# Reading a nanobody interface on 4-oxalocrotonate tautomerase

The target is 4-oxalocrotonate tautomerase, a bacterial enzyme from Pseudomonadota. The site lies where two of its helices and their adjoining loops come together.

Target sequence: MPFVRIHHPSGNDPLYPTALSKGVHRALVDVFGIPQDDYFQALTSHNAGTELIGPAEFMGITHSDDLVIIQITCAEGRTTEQKKALYEAIAENVSNDAGVPRDDVIINLVETKRENWSFGNGHAPFA

Starting nanobody: QVQLQESGGGLVQAGGSLRLSCAASGSLFDILRTGWYRQAPGKEREFVAGILRTGITVYADSVKGRFTISRDNAKNTVYLQMNSLKPEDTAVYYCAVVDVEGRGFSRDRLRGFRYWGQGTQVTVSS

Computed backbone of the complex, before any changes:
Amino acid sequence: MPFVRIHHPSGNDPLYPTALSKGVHRALVDVFGIPQDDYFQALTSHNAGTELIGPAEFMGITHSDDLVIIQITCAEGRTTEQKKALYEAIAENVSNDAGVPRDDVIINLVETKRENWSFGNGHAPFA
Amino acid sequence: QVQLQESGGGLVQAGGSLRLSCAASGSLFDILRTGWYRQAPGKEREFVAGILRTGITVYADSVKGRFTISRDNAKNTVYLQMNSLKPEDTAVYYCAVVDVEGRGFSRDRLRGFRYWGQGTQVTVSS
Repeated sequence: MPFVRIHHPSGNDPLYPTALSKGVHRALVDVFGIPQDDYFQALTSHNAGTELIGPAEFMGITHSDDLVIIQITCAEGRTTEQKKALYEAIAENVSNDAGVPRDDVIINLVETKRENWSFGNGHAPFA
Repeated sequence: QVQLQESGGGLVQAGGSLRLSCAASGSLFDILRTGWYRQAPGKEREFVAGILRTGITVYADSVKGRFTISRDNAKNTVYLQMNSLKPEDTAVYYCAVVDVEGRGFSRDRLRGFRYWGQGTQVTVSS
């Protein structure tokens, strides 16, 4: 059930968004145990530097025009160790499949209660 | 420098099949993605099919169910099996690759494929 938003630079080949999307989903499946078919993502292409912006350096990490911002909304209950493992798996998959430098992979995880989800028709199936 | 060579094109009747090959040679790179494009006379080049390093495949809607992309890593070769060919599949078919050489700290963009083949003609007669 996680919902993923992926903000990435424009000007890439048609396979680049698939490499990002599948890499993130594989990490969610492998690390968070998400069912394979719980695939909810929105990808948005941006002009780097004007529409997708990050500091050139933050906490000792250098960022480039390859910057990707990944926001994941998920249910509460995962441990800090699971979250760290997820961040590592995402960085690994996205770098290996899409070619994004690991330093350019920014992740934000947002936890929500199960009643905060509706998958259509105004229903709250987990409330 | 990577050299790409397409082969396997030709003339075929509608409903027939062809298998295209894209062989990579020259300096070895860490290829991330390989894709096939096609360009018919007077039209813009369009994406046909692609394969990621992980083996995941992507197809344009117009070819799904008819075309299959596959890879032989030992030969650095990607194949496009084209079945149930139609006259609208007539085009020059190009392969293209994206690699990672120099990318770890490079600001080079991922703005599409970095290396292109010369193309192979596919002609489907009605």

Numbering runs sequentially along each chain, without an antibody scheme. All structures and binding outcomes here are computed, with nothing measured at the bench.

At the start, the nanobody's Phe47, Leu52 and Val58 gather around the target's Leu15, while its Arg33 pairs with Asp13 and reaches the backbone of Asp97 and Ala98. Mutations are always in the nanobody, and the residues they contact are the target's. Each variant is compared with the parent, meaning the best design so far.

## CDR1 and the neighboring loops

G35D changes a CDR1 glycine with no steady contact, and R103F removes a CDR3 arginine that hydrogen-bonds to the Gly99 backbone. Once both are made, the predicted interaction is severely undermined. No reliable pose emerges. Phenylalanine cannot donate that bond, and aspartate may fit poorly in glycine's place, so either could be responsible.

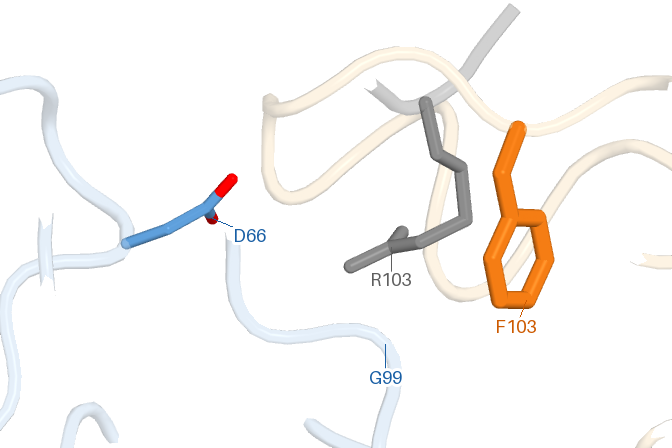
R103F near the target's Asp66 and Gly99, with the old side chain gray, the new one orange and target residues blue. In every panel, a dashed line is a polar contact in that particular model; the text follows the consensus of the predictions, so the two can differ.

Arg33 also packs against Asp13, Leu15 and Tyr16, and Phe113 in CDR3 shares the first two. Consider R33Y with F113K, which tends to worsen predicted binding. Tyr33 keeps the packing but loses the salt bridge and backbone bonds, and Lys113 finds no steady partner. The nanobody's Tyr37 and Arg114 pick up Asp13, apparently without making up the difference.

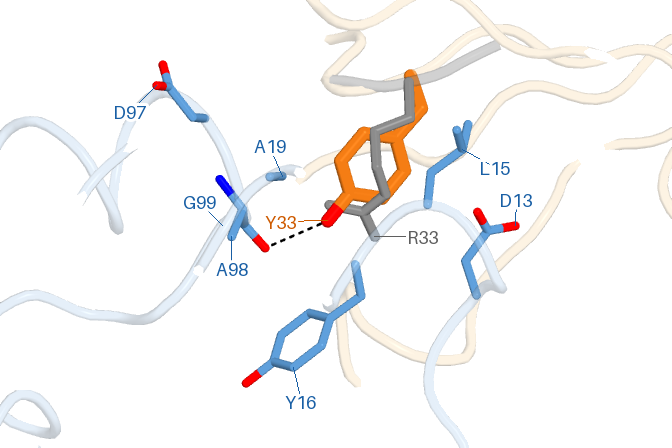
R33Y beside the target's Asp13, Leu15 and Tyr16.

Thr54 in CDR2 only brushes Arg26 and Asp97, and Asp108 in CDR3 has no lasting contact. If T54W and D108N are made, the nanobody is expected to bind worse. Trp54 hydrogen-bonds to Asp97 and Asn108 grazes Asp66, but the nanobody's Arg53 loses its bond to the Asn96 backbone. The bulky ring may disturb its neighbor.

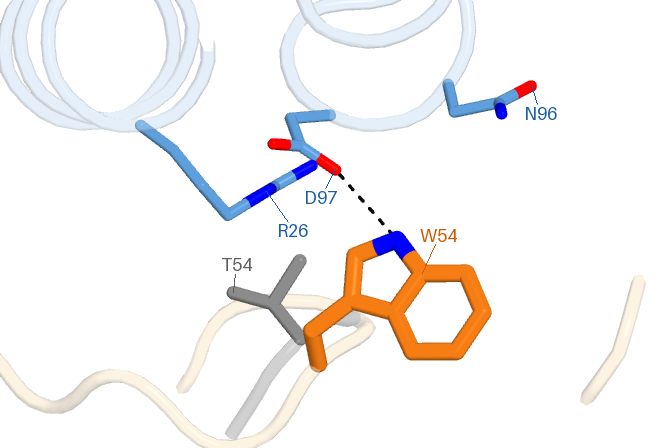
T54W with the target's Arg26, Asn96 and Asp97.

G50F enlarges a CDR2 glycine just touching Leu15, while R111N shortens a CDR3 arginine skimming Ser10, Gly11 and Asn12. With both in place, the modelled interaction is greatly weakened, and its pose is uncertain. A phenyl ring could crowd Leu15, though the lost arginine may matter too.

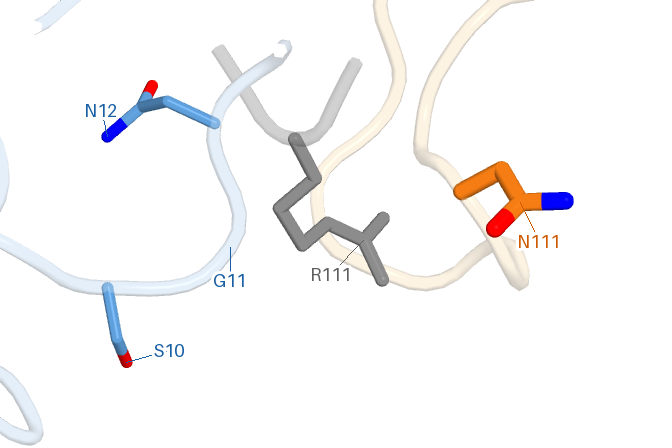
R111N overlaid on the parent's pose near the target's Ser10, Gly11 and Asn12.

Consider R33L with R103Q, replacing the arginines that engage Asp13 and the backbone from Asp97 to Gly99. Predicted binding is far worse, with no dependable pose. Both positive charges are gone, and leucine offers nothing to a carboxylate or carbonyl, which plausibly explains the drop.

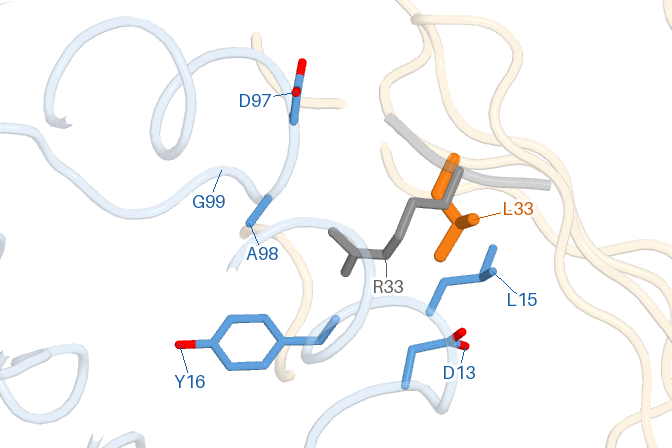
R33L near the target's Asp13, Leu15, Asp97 and Ala98.

## The CDR1 and CDR2 rim

Thr34 in CDR1 lightly touches Leu15, and Thr54 sits at the edge of Arg26 and Asp97. If T34Y and T54V are made, the nanobody should bind about equally well in the model, so the parent stays. Both new residues remain peripheral. Arg53 again loses its Asn96 bond, and some packing on Pro14 and Thr18 goes, suggesting these contacts are individually dispensable.

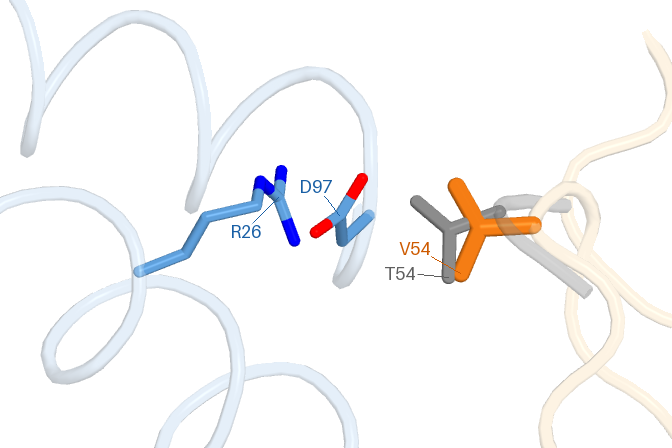
T54V beside the target's Arg26 and Asp97.

R33V removes the arginine bridging Asp13 and the Asp97 backbone, and T54E changes the threonine next to Asp97. Once they are made, the predicted interaction is undermined. The model settles on no clear pose. Valine cannot supply arginine's polar contacts, and glutamate may be repelled by Asp97.

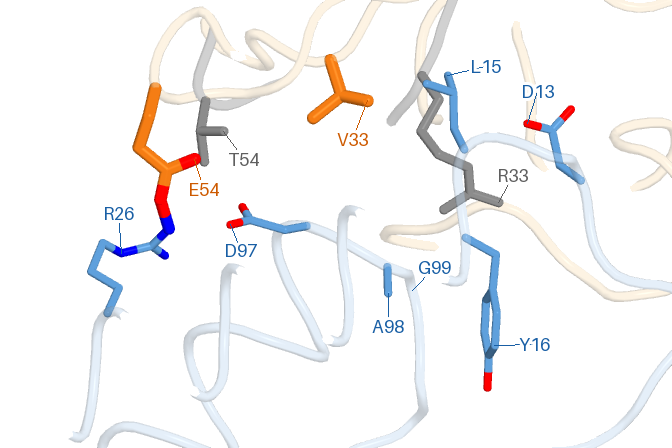
R33V and T54E with the target's Asp13, Leu15, Arg26 and Asp97.

Consider R33I, at that same bridging position, with L110A, which trims a CDR3 leucine grazing Asn12 and Gly99. The pair sharply worsens predicted binding and yields no trustworthy pose. Like leucine and valine, isoleucine is purely hydrophobic, probably a poor match for Asp13. Alanine's smaller surface may add to the loss.

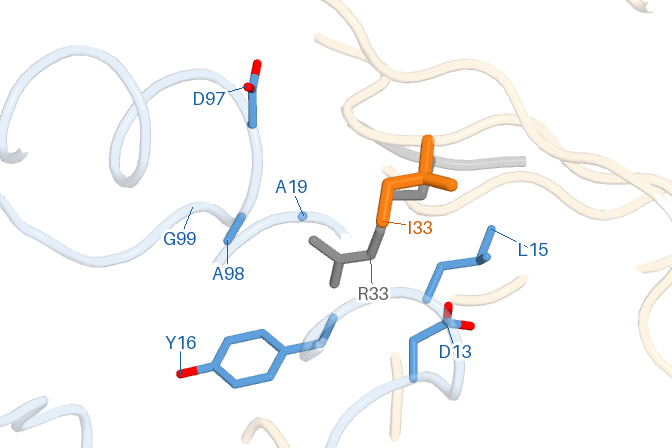
R33I near the target's Asp13, Leu15 and Tyr16.

Leu32 in CDR1 skims the stretch from Asn96 to Gly99, while Phe113 rests on Asp13 and Leu15. If L32G and F113R are made, expected binding is about the same, and the parent is retained. The pose shifts, neither new residue holds a steady contact, and the nanobody's Leu52 comes off Leu15. The contacts do not explain why this costs so little.

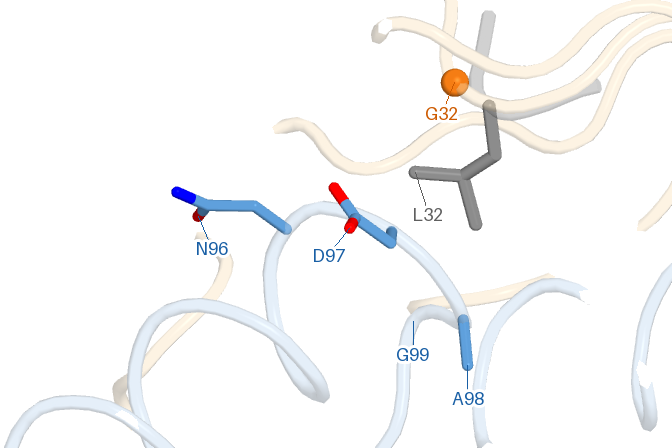
L32G alongside the target's Asn96 through Gly99.

## CDR3 and the loops it faces

D108N neutralizes the aspartate that lacks a steady partner, and G112R adds a side chain to a CDR3 glycine grazing Gly11, Asn12 and Asp13. Once both are made, the predicted interaction is strengthened, and this variant becomes the parent.

In a shifted pose, Arg112 forms a salt bridge with Asp66, hydrogen-bonds to Asn12 and the Gly99 backbone, and packs on Gly99. Asn108 lies against the target's Asp103, and Leu110 settles on Gly99 and Pro101. Adding positive charge and removing negative charge likely suits these acidic loops, although D108N also appeared in a weaker variant.

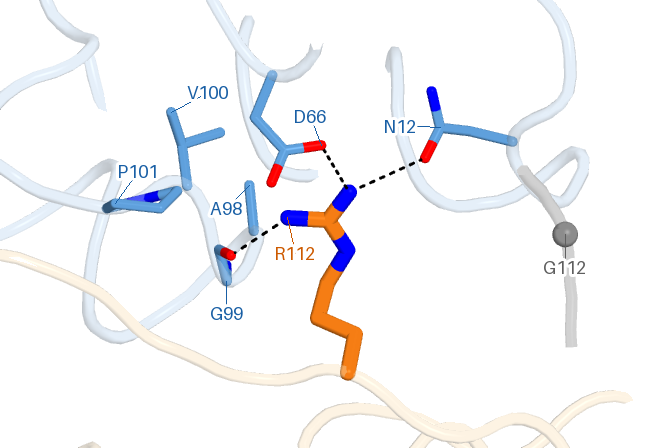
G112R near the target's Asn12, Asp66 and Gly99, with the earlier nanobody overlaid on the new pose.

Gly50 just touches Leu15, and Arg109 in CDR3 brushes Thr62 and Pro101. Consider G50N with R109S, which makes predicted binding much worse. No convincing pose remains. Both Gly50 substitutions share this result, hinting at little room there, though each comes with the loss of an arginine.

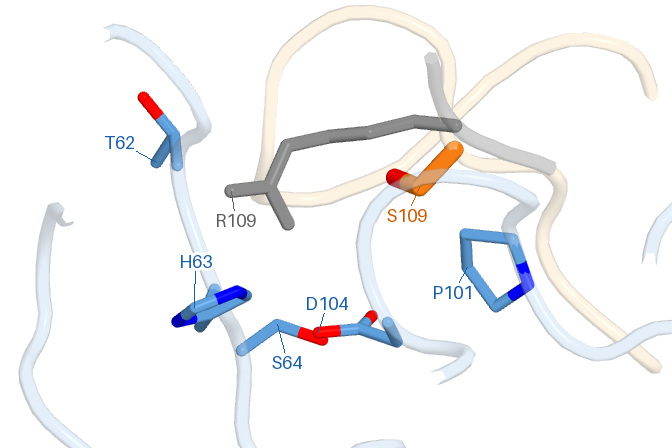
R109S near the target's Thr62, Ser64 and Pro101.

V98A shortens a CDR3 valine now only grazing Asp13, and R112L replaces the link to Asn12, Asp66 and Gly99. If both are made, the nanobody is predicted to bind worse. The pose moves, Ala98 still grazes Asp13, and Leu112 merely packs on Gly11 and Asn12. Losing the polar network is the likelier cause, despite new packing by the nanobody's Arg103 and Arg111.

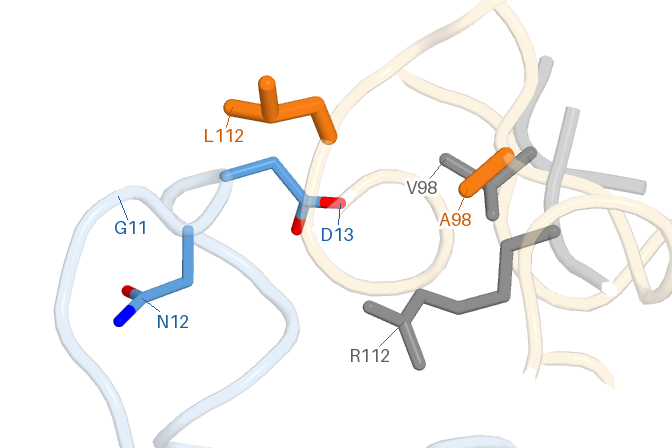
R112L and V98A near the target's Gly11, Asn12 and Asp13, with the parent overlaid on the new pose.

Val58 in CDR2 packs on Leu15 and Thr18, while Arg112 holds Asp66 and its neighboring loops. Once V58Y and R112Y are made, the computed interaction is badly undermined. The pose is unresolved. Tyrosine may be too large at 58, and at 112 it cannot form the salt bridge.

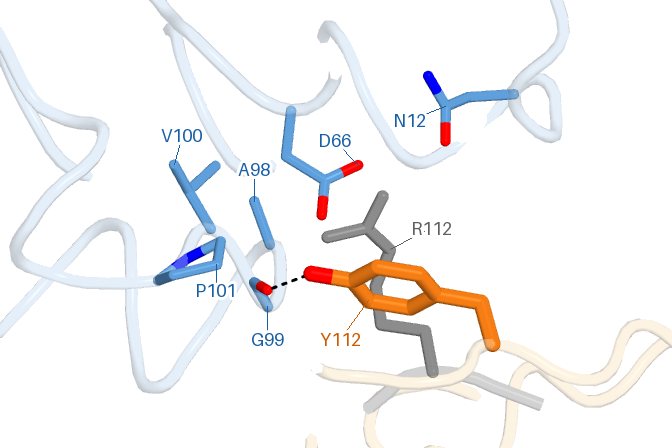
R112Y with the target's Asn12, Asp66 and Gly99.

Consider R33P with R112K, changing the arginines paired with Asp13 and Asp66. This tends to worsen modelled binding. In an altered pose, Pro33 hardly reaches Leu15 and Asp97, and Lys112 keeps Asn12 but misses Asp66 and Gly99. The nanobody's Arg53 also approaches the like-charged Arg26. Keeping a positive charge at 112 seems insufficient to preserve the network, at least alongside Pro33.

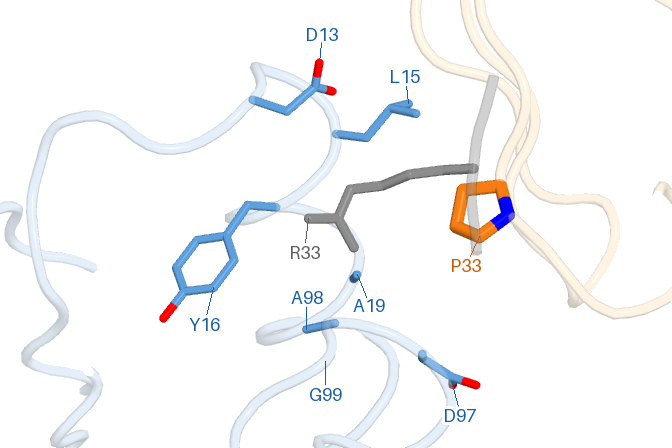
R33P near the target's Asp13, Leu15 and Asp97.

## Around the target's Asn96 to Asp103

T54Y enlarges the threonine skirting Arg26 and Asp97, and N108D reverts the asparagine resting on Asp103. If they are made, expected binding is weaker. Tyr54 packs on Arg26 and Asp97, but Asp108 has no steady contact and Arg112 stops packing on Gly99. Repulsion from Asp103 is plausible, though neither aromatic tried at 54 appears in an improved variant.

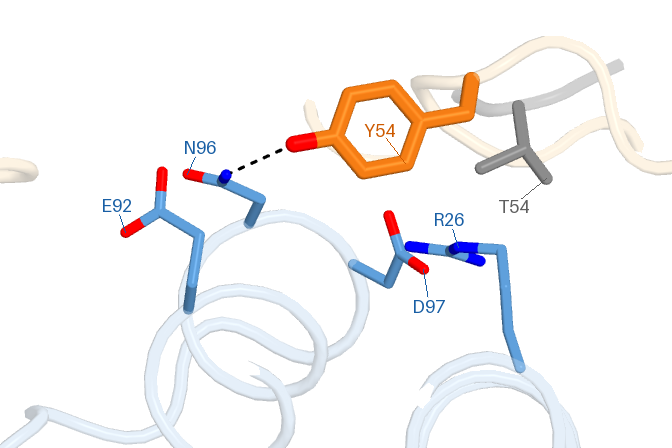
T54Y with the target's Arg26, Asn96 and Asp97.

R33Y again replaces the partner of Asp13, now with R107P at a CDR3 arginine brushing Arg102 and Asp103. Once both are in, the predicted interaction is undermined. Tyr33 packs on Asp13 and Leu15 without polar bonds, and Pro107 stays marginal. The nanobody's Leu32 gains packing from Asp97 to Gly99, which appears to be inadequate compensation.

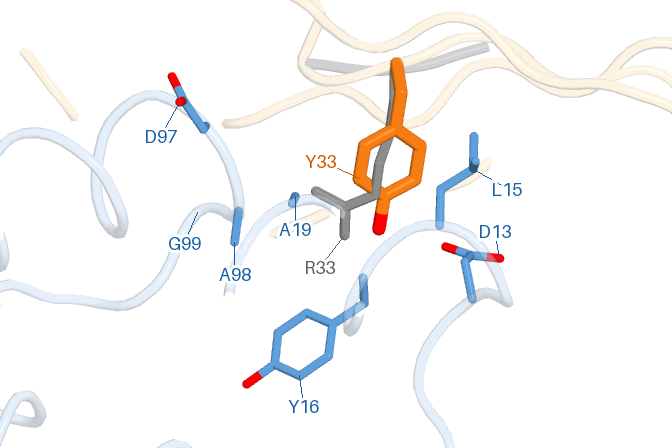
R33Y near the target's Asp13, Leu15, Asp97 and Ala98.

In CDR3, the nanobody's Val100 has no steady contact and Leu110 lies on Gly99 and Pro101. Consider V100R with L110F, which improves predicted binding and gives a new parent.

Arg100 hydrogen-bonds to the backbone of Ser95 and Asn96, where carbonyls at a helix end make natural partners for arginine. Phe110 spreads across Tyr16, Asp66, Gly99, the target's Val100 and Pro101, probably filling that patch better than leucine. As the pose shifts, Arg111 engages Pro9, Ser10 and Asn12, while Arg112 gives up its bonds to Asp66 and Gly99. The gain cannot be assigned to either mutation alone.

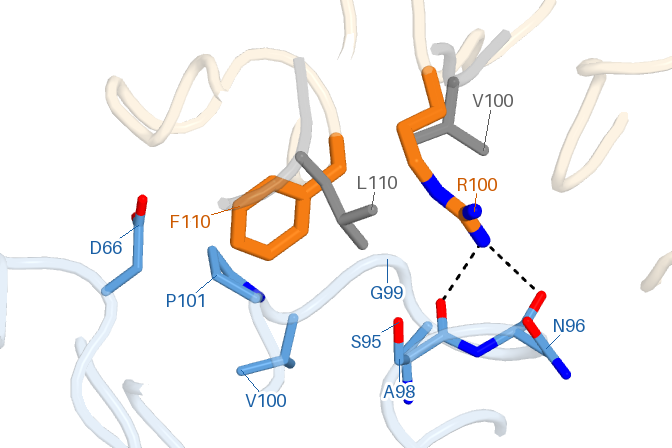
L110F and V100R near the target's Asp66, Ser95, Asn96 and Pro101, with the earlier nanobody overlaid on the new pose.

L32A trims the leucine skimming Asn96 to Gly99, and R33K swaps the arginine holding Asp13 and the Ala98 backbone. If both are made, the nanobody is predicted to bind far worse. Ala32 has no steady contact. Lys33 keeps the salt bridge and backbone bond, but loses Tyr16, and Phe110 comes off Tyr16, Asp66 and Gly99. Since glycine was tolerated at 32 in an earlier background, arginine's shape at 33 may matter as well as its charge.

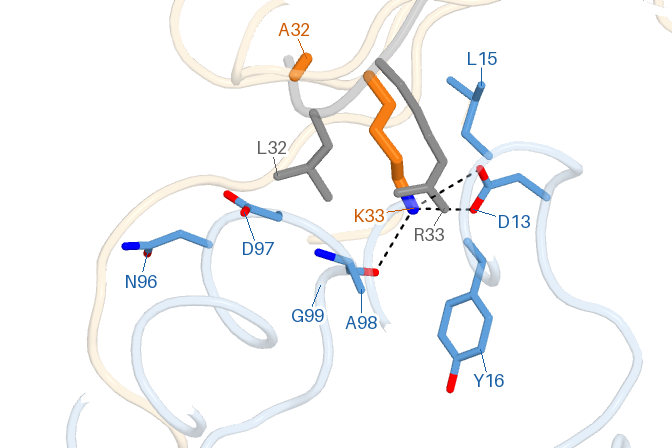
R33K and L32A near the target's Asp13, Tyr16, Ala98 and Gly99.

## The whole interface

The best design carries V100R, D108N, L110F and G112R, all in CDR3. It is predicted to bind far better than the starting nanobody, with a confidently modelled interface.

Final sequence: QVQLQESGGGLVQAGGSLRLSCAASGSLFDILRTGWYRQAPGKEREFVAGILRTGITVYADSVKGRFTISRDNAKNTVYLQMNSLKPEDTAVYYCAVVDREGRGFSRNRFRRFRYWGQGTQVTVSS

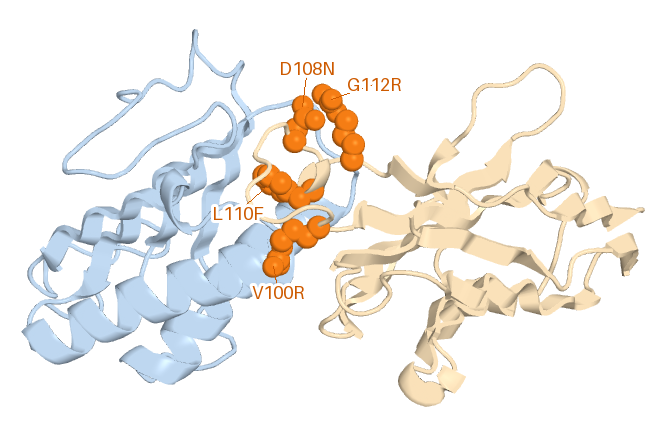
The final complex, with the target pale blue, the nanobody pale orange and the changed side chains as orange spheres.

The predictions favor arginine at nanobody position 33, pairing with Asp13, packing on Leu15 and Tyr16, and bonding to the Ala98 backbone. Every variant replacing it fares worse, although each carries a second mutation. Around Leu15 they favor the existing hydrophobic Phe47, Leu52 and Val58, with glycine at 50. Phe113 contributes packing there but looks less essential.

In CDR3, the predictions favor an aromatic at 110 over the Tyr16 and Pro101 patch, a neutral residue at 108, and arginines facing acidic groups and exposed backbone. In the final model, Arg100 meets Ser95 and Asn96, Arg111 holds Ser10, Asn12 and Asp66, and Arg112 bonds to the Gly11 backbone.

What they suggest avoiding is loss of these arginines or Arg103, added bulk at 50, 54 or 58, and negative charge close to the target's aspartates.